# Mutational analysis of a minibinder against an antitoxin Xre/MbcA/ParS-like domain

A binder to this site has to cover exposed aromatic and aliphatic side chains while accommodating the polar and charged groups around them, across helices, strands and loops. The target was the antitoxin Xre/MbcA/ParS-like toxin-binding domain-containing protein from the Microgenomates group, and the binder was a 76-residue miniprotein. All structures and effects on binding described here came from calculation rather than experiment.

Target sequence: MSSRSPEFTSPEQNEPVDSYWTTSRVASQFGLRPFEVRTWSKQMRLLEARTNGGLSVFPASQFVQRAGVWSVLPGLHEVLKPFKGVVGPDEGNSLASWLNTPEERLGGISIIDHLKQDRDTKKAVDLAQETANCWSK

Starting binder: MARSSRLARLKEKLKQMIRVYRRQEEALREAGGGDEPYELIPLDPEQLARFLRRSNGDSDPAELRKLVKRVLAEFR

Each variant was compared with the working design, the best obtained up to that point, and its mutations were kept only where stated. Mutations always refer to the binder.

## 1. A27T/L28M/E30Q/R54T

The predicted effect of A27T/L28M/E30Q/R54T was strongly negative. Binder Arg54 had formed a salt bridge with target Glu103 and lain against Leu127, Glu130, Thr131 and Cys134. Threonine, shorter and uncharged, kept only the hydrogen bond to Thr131. That loss probably outweighed the contacts that binder Thr27 and Met28 added with target Ser19 and Val57.

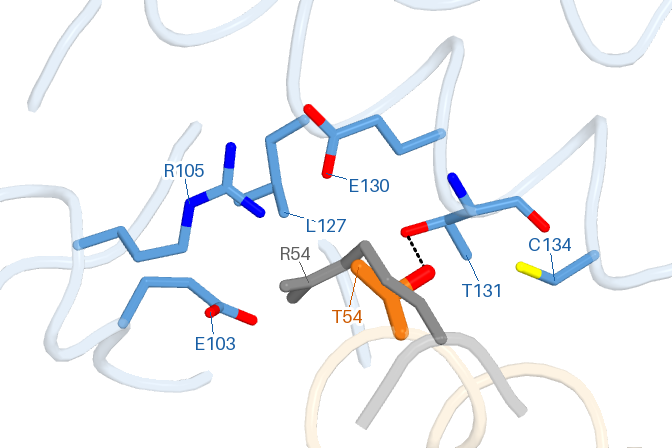
R54T near target Glu103, Glu130 and Thr131, with the old side chain gray, the new one orange and target residues blue. Only one of the repeated predictions is pictured each time, with dashes for its possible hydrogen bonds; only those that persist from model to model count as bonds in the text.

## 2. A31M/P37A/I41P

A31M/P37A/I41P was predicted to bind more tightly and became the working design. Binder Met31, at the end of helix 1, reached target Asp18 and Tyr20, which alanine had not. In the following loop, Ala37 gained a backbone hydrogen bond to target Thr51. Pro41, lacking an amide hydrogen, gave up isoleucine's backbone bonds to target Arg50 and Asn93 and rested against Thr51. Elsewhere, binder Gln24 gained a hydrogen bond to target Asn93, and Arg54 switched its salt bridge to target Glu130. No mutation could be credited individually.

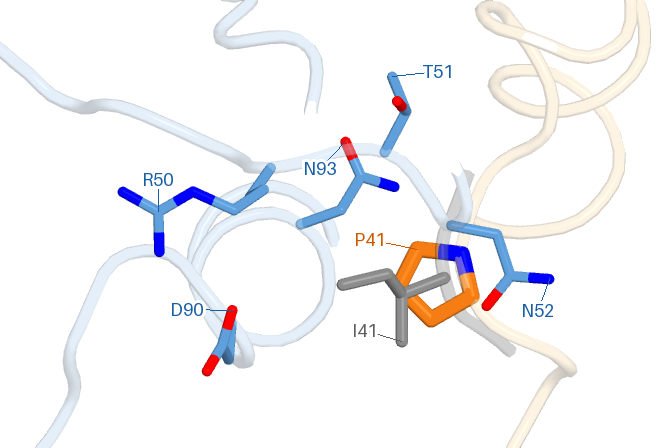
I41P with target Arg50, Thr51 and Asn93.

## 3. Y21R/Y38F/R54Y

Y21R/Y38F/R54Y came out behind in the prediction. The ring of binder Tyr21 had covered target Asn93, Ser94 and Ser97, a surface that arginine only grazed. Tyr54 met target Cys134 but could not replace the salt bridge to Glu130. Phe38 preserved the contact with target Leu55, making the other two mutations likelier causes.

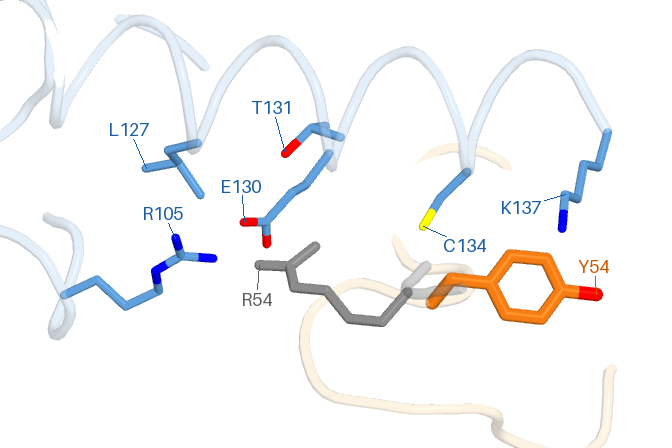
R54Y with target Arg105, Glu130 and Cys134.

## 4. L28M/L40M/L52W

L28M/L40M/L52W was predicted to be highly deleterious. Binder Met28 stayed on target Tyr20 but exchanged Val57 for Thr51, Met40 remained against target Asn93, and Trp52, like the leucine before it, made no persistent contact. The binder's Gln24 lost its hydrogen bond to target Asn93, but these modest shifts did not explain so large a decline.

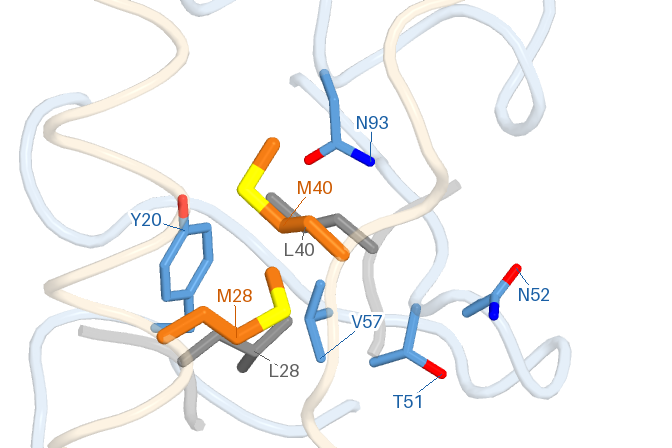
L28M and L40M with target Tyr20, Thr51, Val57 and Asn93.

## 5. Q24R/A37I/R53K/S55K

Q24R/A37I/R53K/S55K was predicted to bind more weakly. Binder Arg24 reached target Asp18 and Pro59 and hydrogen-bonded to Tyr20, at the expense of the bond to Asn93. Ile37 lost the backbone bond to target Thr51, and Lys53 lost arginine's bonds to the backbone of target Trp135 and Lys137. The new contacts apparently did not compensate.

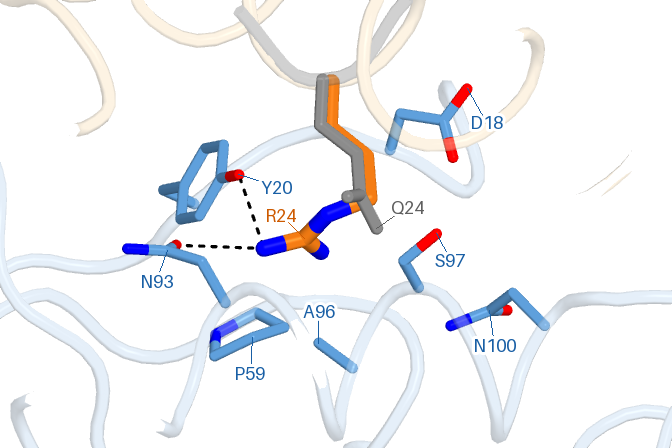
Q24R with target Asp18, Tyr20, Pro59 and Asn93.

## 6. Q16M/M17L/A37Q

For Q16M/M17L/A37Q, the predicted effect was large and negative. The mutated positions kept their partners, with binder Leu17 lying against target Trp98 and Thr101 as methionine had. Elsewhere, binder Gln24 lost its bond to target Asn93, and Gln47 and Leu48 left target Ser94. Branched leucine may have fitted less well, but the contacts gave no clear cause.

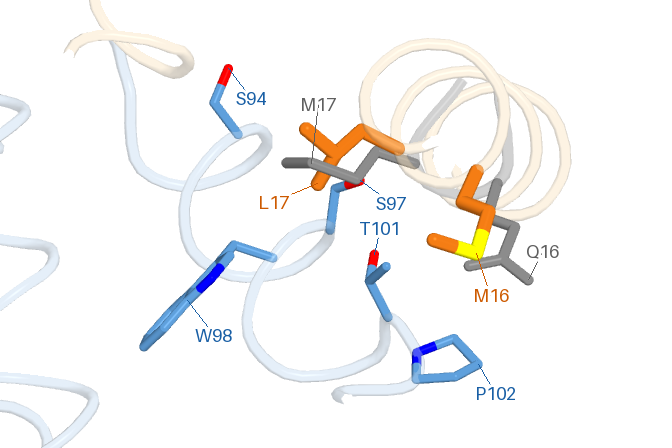
M17L and Q16M with target Ser97, Trp98, Thr101 and Pro102.

## 7. R9Q/Y38F/Q47Y/R50Y

R9Q/Y38F/Q47Y/R50Y fell far behind in the prediction. In binder helix 2, Gln47 had hydrogen-bonded to target Ser94, and Arg50 to the backbone of target Trp135. Both tyrosines touched Trp135 but made neither bond, suggesting that added aromatic surface was a poor substitute for these polar contacts. Contacts at binder positions 9 and 38 were unchanged.

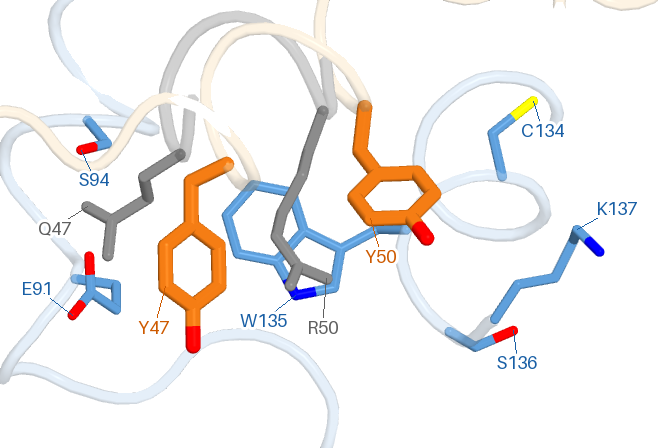
Q47Y and R50Y with target Glu91, Ser94, Cys134 and Trp135.

## 8. Y21R/E39K/F51Q/R53Y

Much weaker binding was predicted for Y21R/E39K/F51Q/R53Y. Binder Phe51 had occupied a largely hydrophobic pocket formed by target Phe83, Ser94, Leu95, Trp98, Thr131 and Trp135. Polar glutamine retained only Trp135, plausibly the main cost. Binder Arg21 and Tyr53 also made only glancing contacts, whereas Lys39 preserved the backbone pairing with target Asn52.

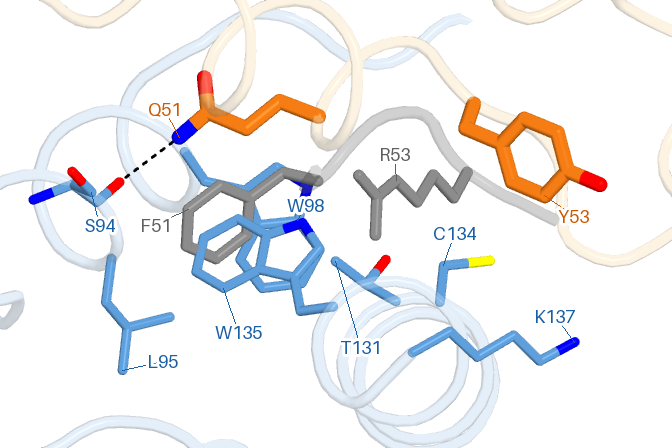
F51Q and R53Y with target Leu95, Trp98, Cys134 and Trp135.

## 9. Q16A/Y21H/A37E/R53K

Q16A/Y21H/A37E/R53K was predicted to be deleterious. Binder Glu37 kept the backbone bond to target Thr51 and added contacts with Gly53 and Leu55. However, the smaller ring of His21 only skimmed target Asn93 and Ser97, and Lys53 no longer bonded to target Trp135. These losses may have offset the gain in the loop.

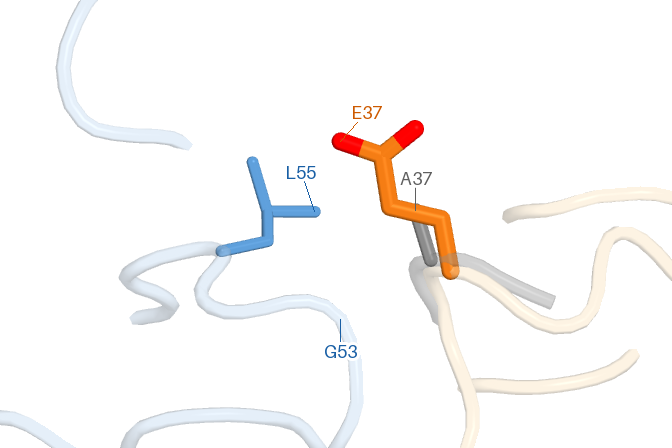
A37E with target Gly53 and Leu55.

## 10. R9K/K13Q/Y38I/S55Q

The prediction for R9K/K13Q/Y38I/S55Q was sharply negative. Neutral glutamine at binder position 13 could not maintain lysine's salt bridge to target Glu103, and Ile38 lost the tyrosine's contact with target Leu55. Either change could have contributed, while binder positions 9 and 55 remained peripheral.

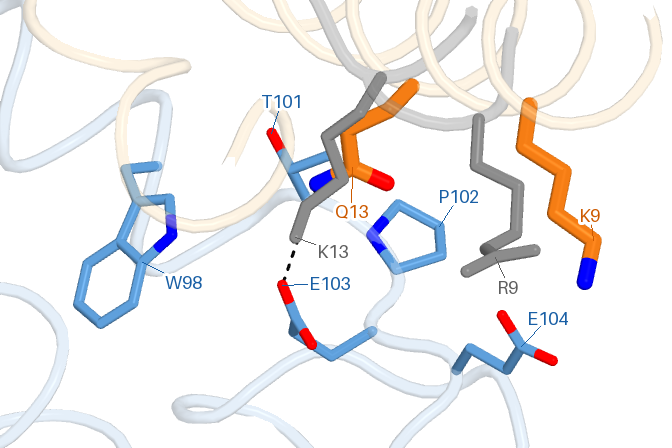
K13Q and R9K with target Thr101, Glu103 and Glu104.

## 11. L40I/F51H/R54S

L40I/F51H/R54S was predicted to weaken binding. Although aromatic, binder His51 contacted only target Trp135, consistent with a pocket that prefers a larger, less polar ring. Ser54 gave up the salt bridge to target Glu130, and Ile40 added only a contact with target Thr51.

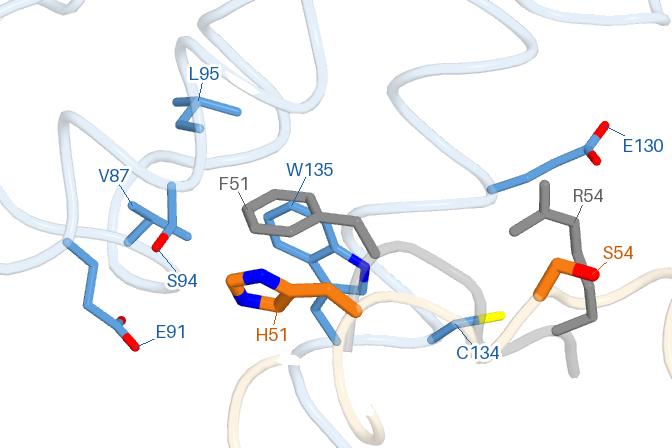
F51H and R54S with target Leu95, Glu130, Cys134 and Trp135.

## 12. Q24M/L40M/R53K

Q24M/L40M/R53K was predicted to be about neutral, and the working design was retained. Binder Met24 traded the hydrogen bond to target Asn93 for contacts with Pro59, Ala96 and Ser97, while Met40 spread onto target Tyr20 and Thr51. Lys53 lay against target Cys134 and Lys137 without arginine's hydrogen bonds. Broader packing may have balanced the polar losses.

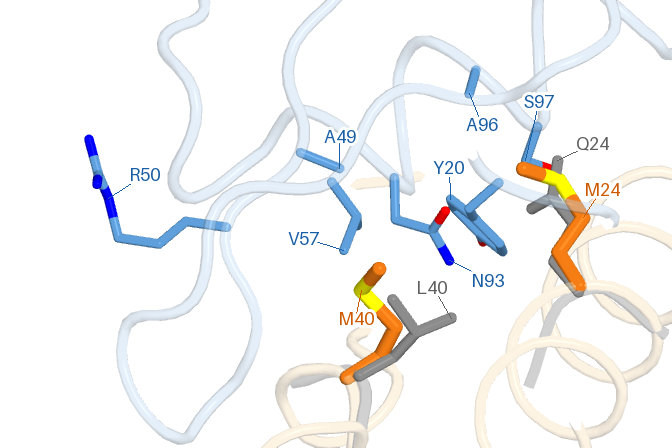
Q24M and L40M with target Tyr20, Asn93, Ala96 and Ser97.

## 13. V20T/Y21H/L28V/K66R

V20T/Y21H/L28V/K66R came out far behind in the prediction. Binder His21 hydrogen-bonded to target Asn93 but left Ser94 and Ser97, and the shorter Val28 no longer reached target Val57. Thr20 stayed on target Ser97, and Arg66 lay outside the interface. Thinner packing along helix 1 was a plausible cause.

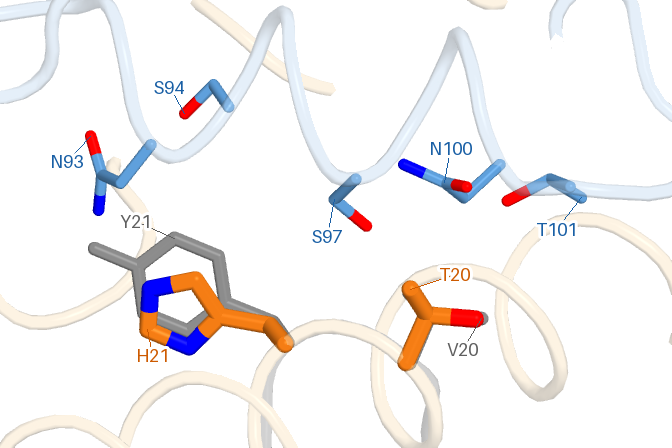
Y21H and V20T with target Asn93, Ser94 and Ser97.

## 14. M31L/Y38H/E39Y/L48F

The predicted effect of M31L/Y38H/E39Y/L48F was negative. Binder Leu31 kept target Tyr20 but lacked methionine's reach to Asp18. The other mutated positions held their partners, including the backbone pairing of Tyr39 with target Asn52. Elsewhere, binder Gln24 lost its bond to target Asn93, but the contacts explained the result only partly.

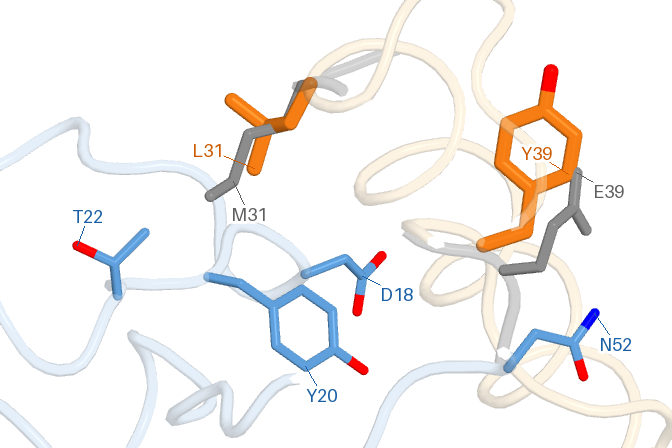
E39Y and M31L with target Asp18, Tyr20 and Asn52.

## 15. K13Q/M17Q/E39Q/L40W

K13Q/M17Q/E39Q/L40W was predicted to bind more weakly. Bulky Trp40 extended the binder loop's reach from target Asn93 to Tyr20, Ala49, Thr51 and Val57, but Gln13 lost all persistent contact, including the salt bridge to target Glu103. Binder Gln17 stayed beside target Ser97 and Trp98 but left Thr101. The larger loop contact apparently could not offset the losses along helix 1.

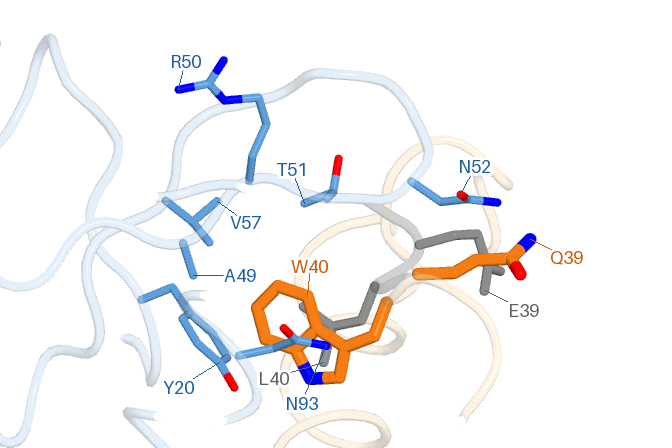
L40W and E39Q with target Tyr20, Thr51, Asn52, Val57 and Asn93.

## 16. M17Q/L52W/P61D/V68A

M17Q/L52W/P61D/V68A was predicted to be beneficial and became the working design. The amide of binder Gln17 hydrogen-bonded to target Ser97 and the backbone of Ser94, which methionine's side chain had not done. Trp52 lay against target Trp98, Thr101 and Glu103, where leucine had made no lasting contact. Binder Lys13 lost its salt bridge, and Asp61 and Ala68 were outside the interface. M17Q and L52W had each appeared in a variant that fell behind, without these hydrogen bonds or tryptophan contacts, so any benefit probably depended on the accompanying mutations.

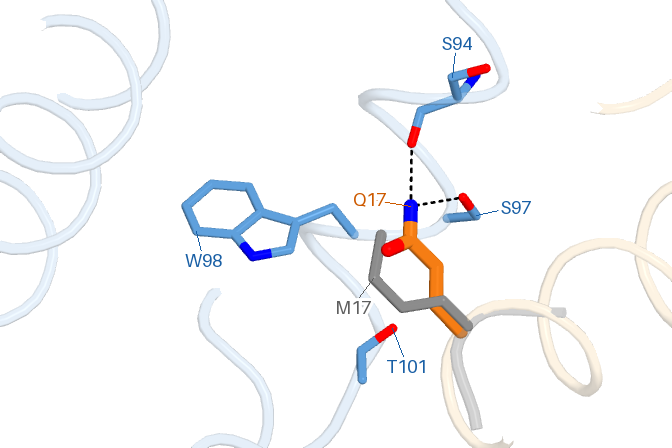
M17Q with target Ser94, Ser97, Trp98 and Thr101.

## Final design and site preferences

The best design was variant 16, which combined A31M/P37A/I41P with M17Q/L52W/P61D/V68A. It had a confidently modelled interface and came out far ahead of the starting binder in the prediction.

Final binder: MARSSRLARLKEKLKQQIRVYRRQEEALREMGGGDEAYELPPLDPEQLARFWRRSNGDSDDAELRKLAKRVLAEFR

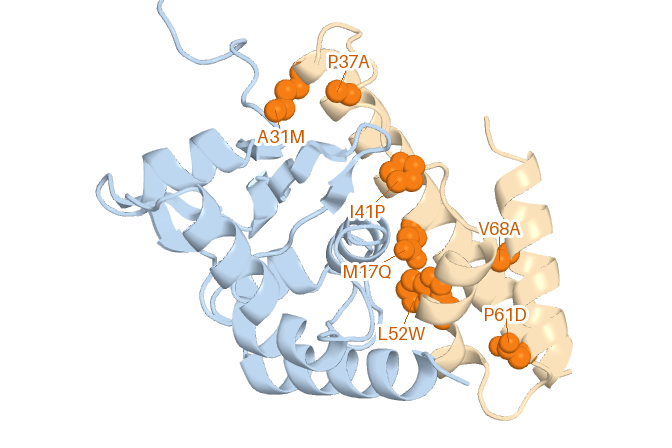
The final complex, with the target pale blue, the binder pale orange and side chains that differ from the start as orange spheres.

Because mutations were always combined, preferences at single positions remained inferences. In binder helix 2, the predictions favored a hydrophobic ring, Phe51, between target Leu95, Trp98 and Trp135, with Trp52 alongside when it could reach Trp98. They also favored long, basic side chains: Arg54 near target Glu103 and Glu130, and Arg50 and Arg53 around Trp135.

In helix 1, they favored Gln17 bonding to target Ser94 and Ser97, Tyr21 covering Asn93 and those serines, and Leu28 and Met31 against target Tyr20. Gln24 bonded to target Asn93, although methionine appeared tolerable there. The binder loop held target Thr51 and Asn52 through the backbone of positions 37 and 39, with Tyr38 against target Leu55.

The predictions argued against polar replacements for binder Phe51, uncharged residues at positions 13 and 54, and arginine or histidine at position 21. Added bulk was not reliably helpful, even when it brought new contacts.